The target is dual specificity protein phosphatase 23 from a teleost fish, a small enzyme that removes phosphate groups from proteins. The site is built mostly from loops, with a little help from one helical stretch, and mixes exposed hydrophobic side chains with histidines and charges of both signs.

Target sequence: MASSAPHNFSWVESGKLAGLALPKMTCEYQYLLDNGIKHLVCLCERKPPYYDSCPELQLHHIKIVDFTPPSPSQIDRFLSIVEEANSKGEGVGVHCMHGHGRTGTMLACYLVKTKKISGIDAINEIRRLRRGSIETHEQEKAVVQFYQRTK

Starting design, a 68-residue minibinder: QEYTESEEEIALPYLQYFIYENKDKIEPDERDKYFERFVKRTERFFGDKPVSEKLRKKLKEFFEAALQ

A model of the two together, with the target as the first chain:
């Protein structure tokens, strides 16, 4: 009943994939469930507080050193989690600390795969949808490299 | 996006988590660098709005105290 959205929460594709900032309270996990999100991908180096208080929400920990890009295998794992969840009608949330850098990078890769657009176009689109997305040049480079190896 | 909490109430928990994530990696001569990274993220999170000097001072004191 008393649920509240995590900070910086928004859908990139409604019912399928959302970005968010680090959840800090149990009611934020309930908000995710109430909105059809059954999977939370944590990109932080450590798991978020109280994640285990909400057992219906499955946590997937893909830890990425702060301010660095995901590896190719981390991108592939993230996209597989999204695809598997969505095939069951379940939504996925992905977060880092503020939902900008590491989160934006993974969201851009999702757009490359699902919309068949270039890495640059995906970066531009995710920044339009979620202001401040993708913090470093190396993160931008990871999106472009993902496009190059999957086109 | 409008928050009911004050900027301090929002920023301090993120700073605690930032320290929790980075404490083992922060060498004494890198403390200012890591703090400024956090401040830049905080500004970005609040819509590219500068952190007030009052808030910056509170965050810095907490950061330094937590790192000894």
């Amino acid at each position: 009943m008393a649920s509240s959205a995590p900070h910086n929460f928004s859908w990139v594709e409604s019912g399928k994939l959302a970005g968010l900032a680090l959840p800090k309270m149990t009611c934020e996990y309930q908000y995710l469930l109430d909105n059809g999100i059954k999977h939370l991908v944590c990109l932080c180096e450590r798991k978020p507080p109280y994640y285990d208080s909400c057992p219906e929400l499955q946590l997937h920990h893909i830890k990425i050193v702060d301010f660095t890009p995901p590896s190719p295998s981390q991108i592939d794992r993230f996209l597989s989690i999204v695809e598997e969840a969505n095939s069951k009608g379940e939504g996925v949330g992905v977060h880092c600390m503020h939902g900008h850098g590491r989160t934006g990078t993974m969201l851009a890769c999702y757009l490359v795969k699902t919309k068949k657009i270039s890495g640059i176009d995906a970066i531009n689109e995710i920044r339009r949808l979620r202001r401040g997305s993708i913090e470093t040049h190396e993160q931008e480079k990871a999106v472009v490299q993902f496009y190059q190896r999957t086109k | 996006q409008e928050y009911t909490e004050s900027e301090e109430e929002i920023a301090l928990p993120y700073l605690q988590y930032f320290i929790y994530e980075n404490k083992d990696k922060i060498e004494p001569d890198e403390r200012d660098k890591y703090f400024e990274r956090f401040v830049k993220r905080t500004e970005r999170f609040f819509g590219d709005k500068p952190v007030s000097e009052k808030l910056r001072k509170k965050l810095k004191e907490f950061f330094e105290a937590a790192l000894q």

The binder addresses this site mainly through its first two helices. All structures and binding changes described here are computational predictions, not experimental observations. Each variant is built on the reference, meaning the best design so far, and compared with it.

## Variant 1: R41N+F45S

With R41N+F45S, recognition of the target is predicted to deteriorate sharply. In the reference, the binder's Arg41 on helix 2 forms salt bridges with the target's Asp66 and Glu135, while Phe45, a turn along, lies against the target's His7, His98 and His100. The variant cannot be placed reliably. Small polar residues probably replace neither the charge nor the ring, though the two losses cannot be separated here.

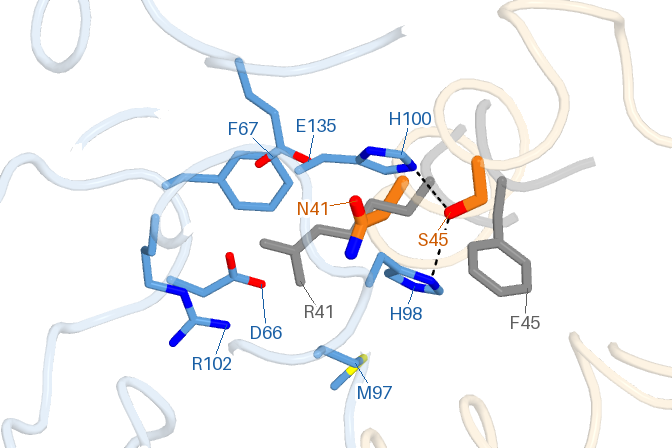
R41N+F45S near the target's Asp66, His98, His100 and Glu135, with old side chains gray, new ones orange and target residues blue. Here and below, any dashes link polar atoms that lie close in one sampled model; the text goes by what most predictions agree on, which may be fewer bonds.

## Variant 2: F45L

For the binder carrying F45L, predicted association is disfavored relative to the reference. Leucine keeps the position hydrophobic, yet no dependable binding mode emerges. The target's histidines may need a flat aromatic face, which a branched side chain cannot offer.

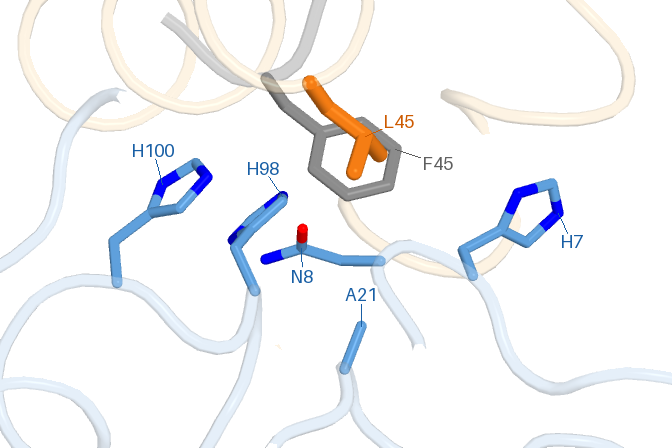
F45L beside the target's His7, His98 and His100.

## Variant 3: Y17N

Carrying Y17N, the binder is expected to interact far more weakly. Its Tyr17, on helix 1, normally rests on the target's Leu22, Cys44, Arg46 and Met97 and hydrogen-bonds to the Arg46 backbone. The variant's placement is uncertain, but asparagine seems too short and polar to cover that patch.

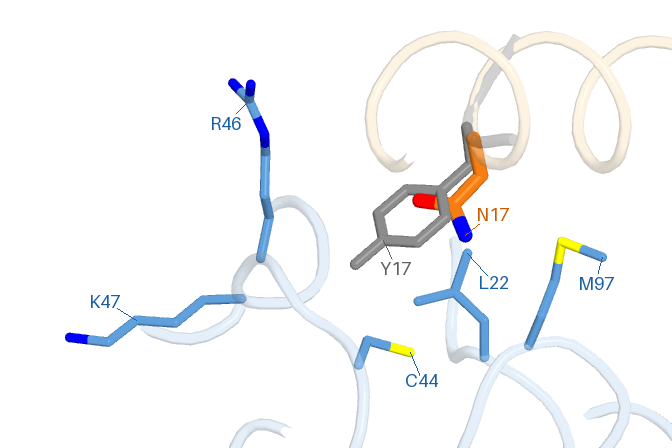
Y17N, laid onto the reference pose, with the target's Leu22, Cys44, Arg46 and Met97.

## Variant 4: R44Q

Under R44Q, predicted recognition declines. The binder's Arg44, on helix 2, lies along the target's His100, Gly132 and Glu135 and hydrogen-bonds to the Gly132 backbone. Glutamine only grazes this region. Helix 1 also trades contacts: the binder's Tyr17 gains the target's Pro49 but loses Cys44 and its bond to Arg46. The new contacts apparently do not cover the losses.

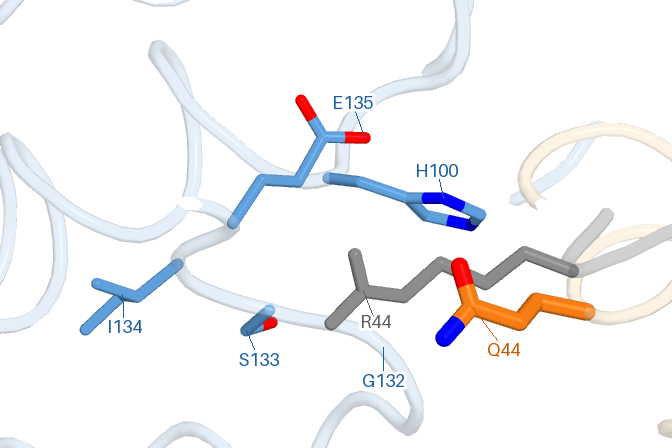
R44Q beside the target's His100, Gly132 and Glu135.

## Variant 5: R44G

With R44G, the modelled association is again less favorable than the reference's. Glycine leaves no side chain to meet the target's His100 and Gly132, and it tends to destabilize helices. Either could matter, and the complex is too poorly defined to tell.

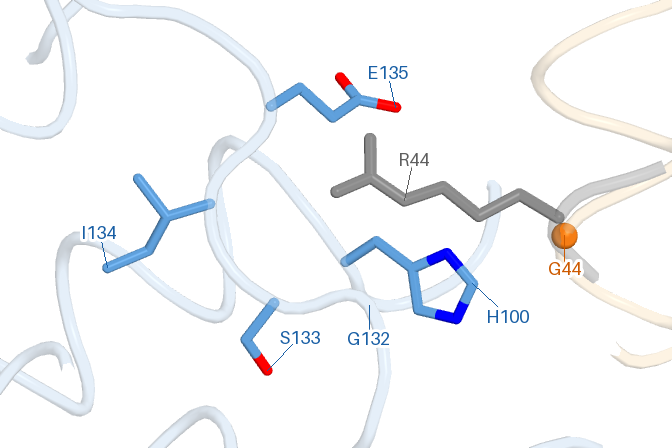
R44G, laid onto the reference pose, with the target's His100, Gly132 and Glu135.

## Variant 6: Y14H+F38M

Carrying Y14H+F38M, the binder makes a much weaker predicted interaction, with no settled orientation. Its Tyr14, on helix 1, sits among the target's Ala21, Leu22, Met97 and His98 and hydrogen-bonds to His7 and Lys24. Its Phe38, on helix 2, just brushes the target's Met97. The smaller ring at 14 is the obvious suspect, but Phe38 could also be supporting the binder's fold.

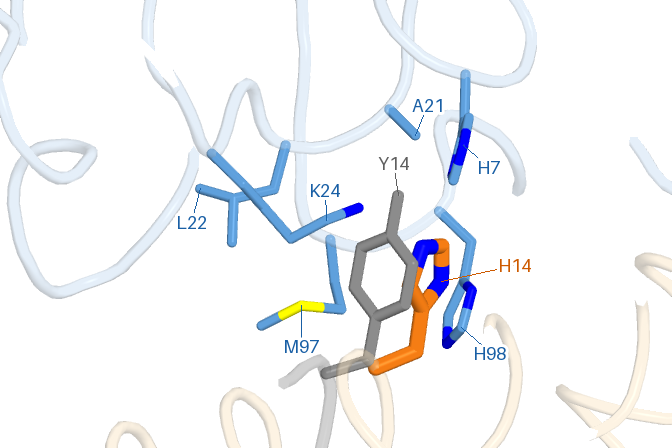
Y14H among the target's His7, Leu22, Lys24, Met97 and His98.

## Variant 7: R41M+F45L

Should R41M+F45L be made, recognition is predicted to fall steeply. No trustworthy pose is available. The drop exceeds that of F45L alone, suggesting an added cost from methionine, which is long but cannot pair with the target's Asp66 and Glu135.

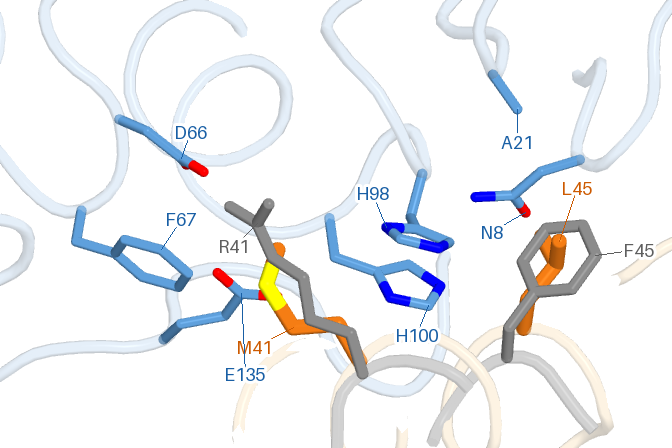
R41M+F45L near the target's Asp66, Phe67, His98, His100 and Glu135.

## Variant 8: F18L+N22D

For F18L+N22D, computed association is strongly disfavored. On helix 1, the binder's Phe18 covers the target's Met97, and its Asn22 lies at the fringe of the target's Glu45 and Asp66. The new geometry is unresolved. Losing the ring and bringing an acid toward acidic neighbors are both plausible costs.

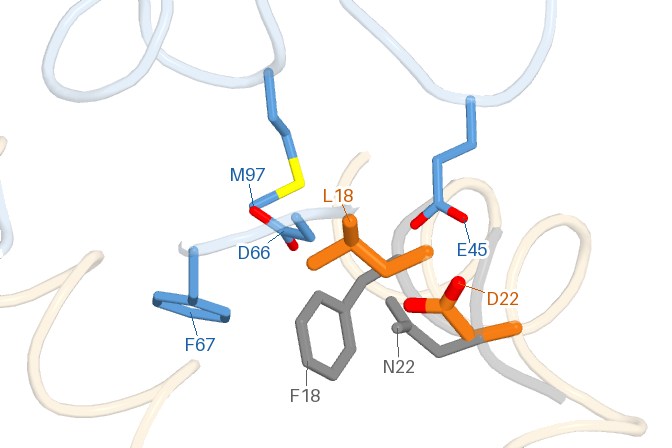
F18L+N22D, laid onto the reference pose, with the target's Glu45, Asp66, Phe67 and Met97.

## Variant 9: I10Y+P13R

Carrying I10Y+P13R, the binder is predicted to bind more weakly. Early in helix 1, its Ile10 touches the target's His7 and its Pro13 touches the target's Lys24. Arginine could repel that lysine, or tyrosine could crowd the histidine, but without a credible pose both remain guesses.

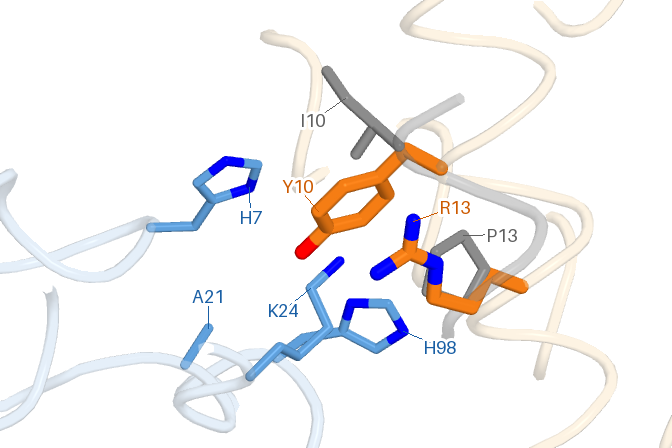
I10Y+P13R near the target's His7, Ala21, Lys24 and His98.

## Variant 10: Y17E+Y20E

With Y17E+Y20E, expected recognition worsens greatly, and the binder finds no clear placement. Both helix 1 tyrosines pack against and hydrogen-bond to the target's Arg46. Glutamates might seem natural partners for it, but position 17 also faces the target's hydrophobic Leu22 and Met97. Given Y17N, losing Tyr17 could be explanation enough.

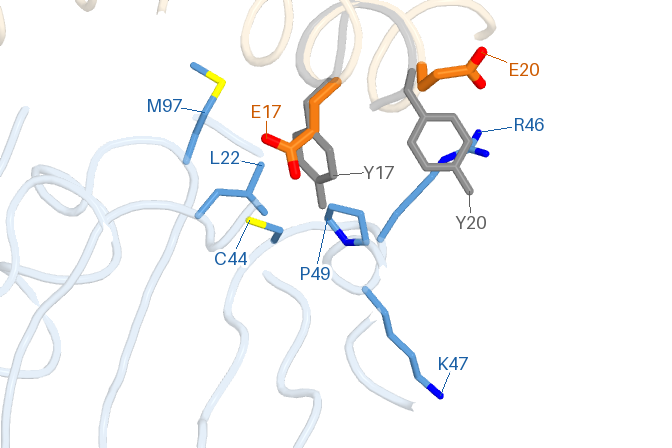
Y17E+Y20E, laid onto the reference pose, with the target's Leu22, Arg46, Pro49 and Met97.

## Variant 11: R41Y+F45L

For R41Y+F45L, predicted association is less favorable than the reference's, as it is for F45L alone. Tyrosine at 41 does less harm than methionine, perhaps because a ring can lean on the target's Phe67, though the complex is too uncertain to show that.

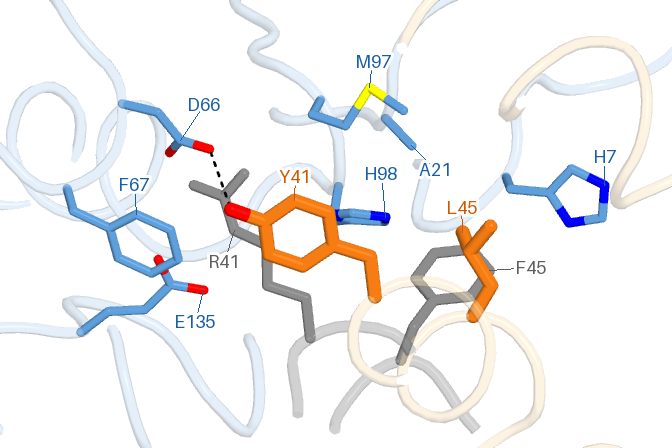
R41Y+F45L near the target's His7, Asp66, Phe67, His98 and Glu135.

## Variant 12: P13F+Y34W

Carrying P13F+Y34W, the binder forms a stronger predicted interaction. Its Phe13 keeps proline's contact with the target's Lys24 and extends to Leu22. On helix 2, Trp34 reaches the target's Phe67, where tyrosine had no consistent partner. The binder's Tyr14 exchanges its hydrogen bond to the target's His7 for one to the Leu22 backbone. Both new rings cover hydrophobic surface, so either may contribute. This variant becomes the reference.

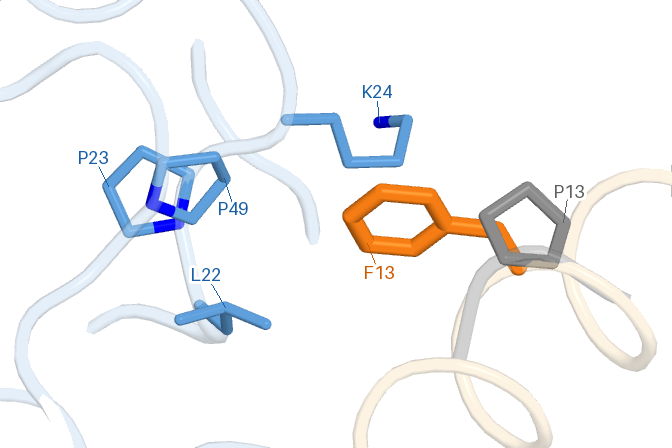
P13F beside the target's Leu22, Pro23, Lys24 and Pro49.

## Variant 13: R41E

With R41E, recognition is predicted to suffer. Glutamate still touches the target's Phe67, but the salt bridges to Asp66 and Glu135 give way to like-charge encounters. Those acids seem to govern the position, even though the target's Arg102 is also close.

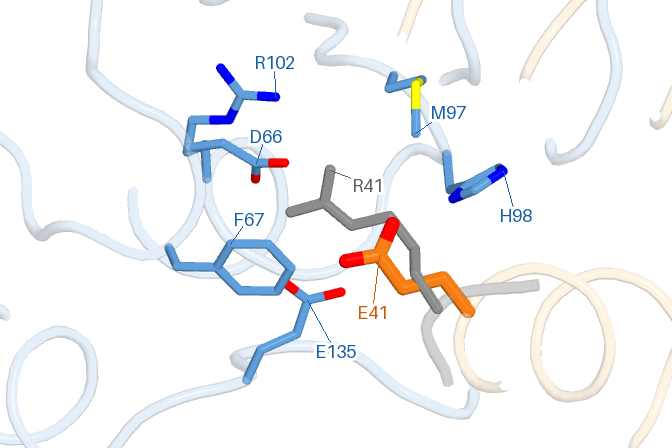
R41E near the target's Asp66, Phe67, Arg102 and Glu135.

## Variant 14: R44L

For the binder carrying R44L, modelled association is greatly favored. Leucine gives up arginine's packing and hydrogen bond at the target's Gly132 and only skims His100. Elsewhere, the binder's Tyr14 and Phe38 gain contact with the target's Ala21 and His98, respectively. These changes hardly explain so large a gain. A nonpolar, helix-friendly residue may seat helix 2 better than glutamine or glycine, although those were tried on an earlier reference. Leu44 is carried forward.

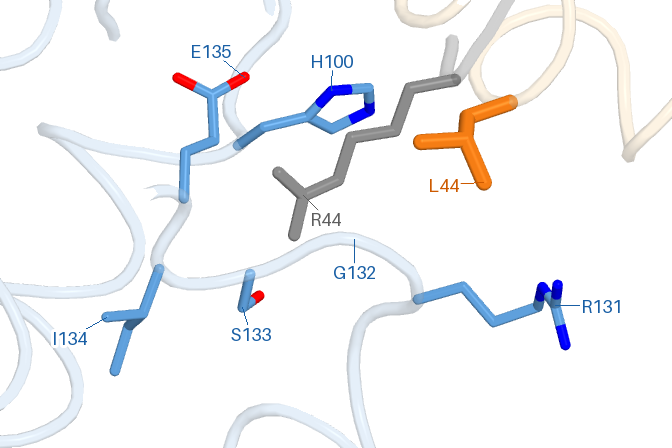
R44L beside the target's His100, Arg131, Gly132 and Glu135.

## Variant 15: F13P

Carrying F13P, the binder has a far weaker computed interaction. The restored proline touches only the target's Lys24, whereas phenylalanine also covers Leu22 and, in this reference, Pro49. This reversion isolates Phe13 as important, probably through its packing and perhaps also because proline disturbs a helix. Phe13 stays.

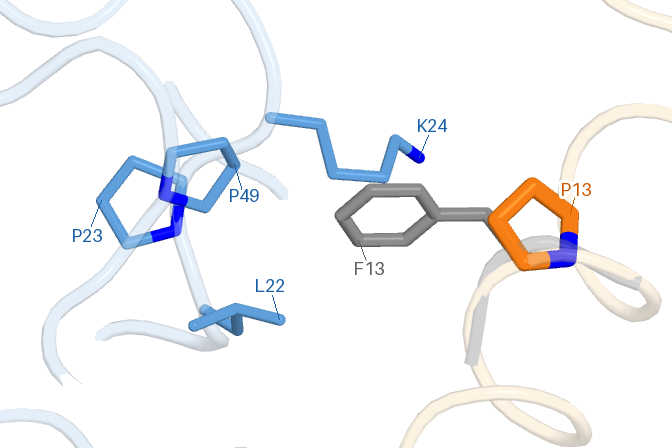
F13P beside the target's Leu22, Lys24 and Pro49.

## Variant 16: F18Y

With F18Y, predicted recognition is essentially unchanged. Either ring lies against the target's Phe67 and Met97, and the added hydroxyl finds no hydrogen-bond partner on the target. The reference keeps Phe18.

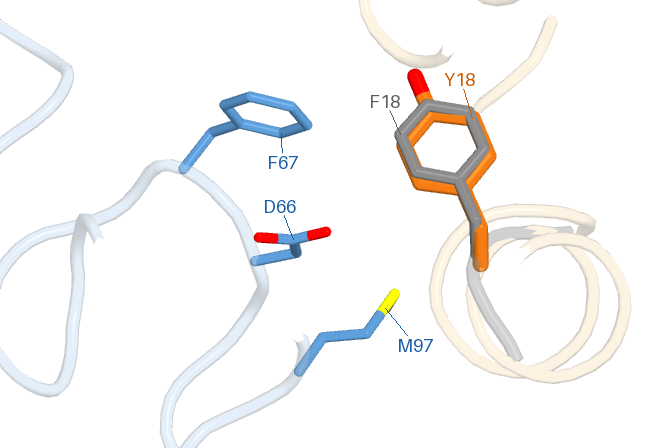
F18Y beside the target's Asp66, Phe67 and Met97.

## Variant 17: E21T

For E21T, the expected association is disfavored. The binder's Glu21 reaches from helix 1 past the target's Cys44 and Met97, forming a salt bridge with Arg102 and a hydrogen bond to the Glu45 backbone. Of these partners, threonine keeps only a touch on Glu45. Length and negative charge seem worth having here, despite the target's nearby Asp66.

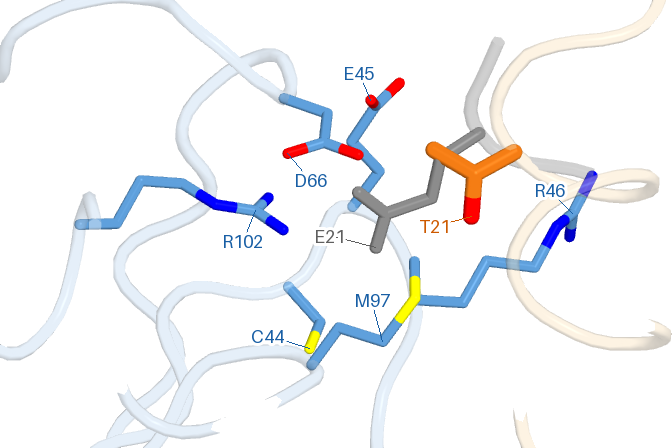
E21T near the target's Cys44, Glu45, Asp66, Met97 and Arg102.

## Variant 18: Y20E+K25R

Carrying Y20E+K25R, the binder is predicted to interact more strongly. On helix 1, Glu20 lies against the target's Arg46 as tyrosine did, and Arg25 repeats lysine's contacts with the target's Val65 and Asp66 backbone. The binder's Leu44 now settles on the target's His100 and Gly132, while a few other contacts come and go. Better charge complementarity is possible, but neither new residue makes a salt bridge, and the contacts leave the gain unexplained. Both mutations are kept.

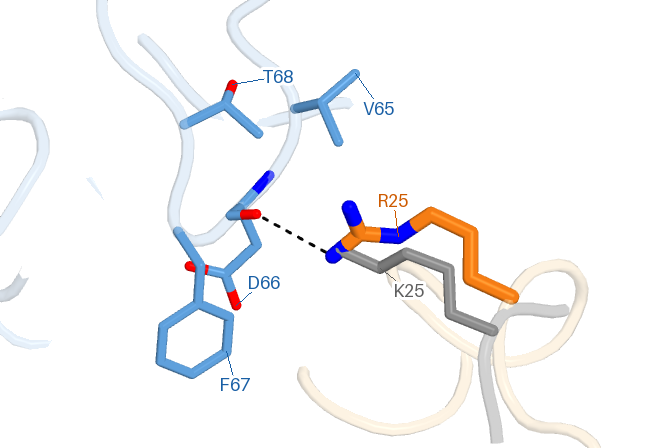
K25R beside the target's Val65, Asp66, Phe67 and Thr68.

## The final design and what the target wants

The best design overall is variant 18, which carries P13F+Y20E+K25R+Y34W+R44L. It has a well-defined modelled interface and is predicted to bind far better than the starting design.

Final sequence: QEYTESEEEIALFYLQYFIEENKDRIEPDERDKWFERFVKRTELFFGDKPVSEKLRKKLKEFFEAALQ

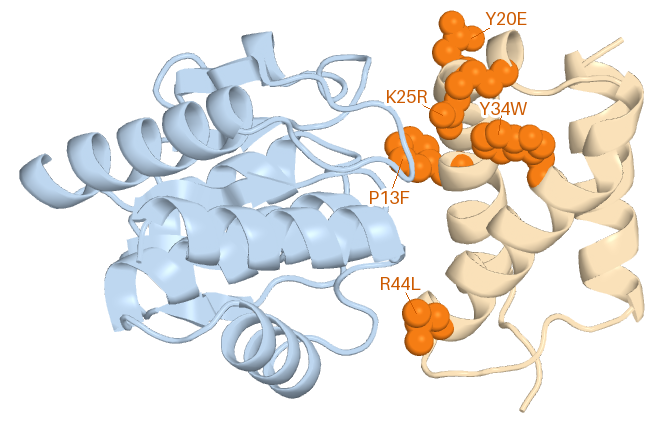
The final complex, with the target pale blue, the binder pale orange and the side chains that differ from the start as orange spheres.

The predictions favor an aromatic face on helix 1, with the binder's Phe13, Tyr14, Tyr17 and Phe18 spread over the target's Leu22, Met97 and their neighbors. Single mutations support the rings at 13 and 17, and tyrosine serves as well as phenylalanine at 18. The case for Tyr14 rests on its contacts and a paired mutation. On helix 2, they favor Phe45 against the target's histidines and leucine at 44.

Among the charges, the predictions favor the binder's Glu21 facing the target's Arg102, and its Arg41 between the target's Asp66 and Glu135. The binder's Trp34, Glu20 and Arg25 belong to improved variants, but none is tested alone.

The changes to avoid, on this computed evidence, are proline at 13, a small polar residue at 17, a short neutral one at 21, an acid at 41, glutamine or glycine at 44, and loss of the ring at 45.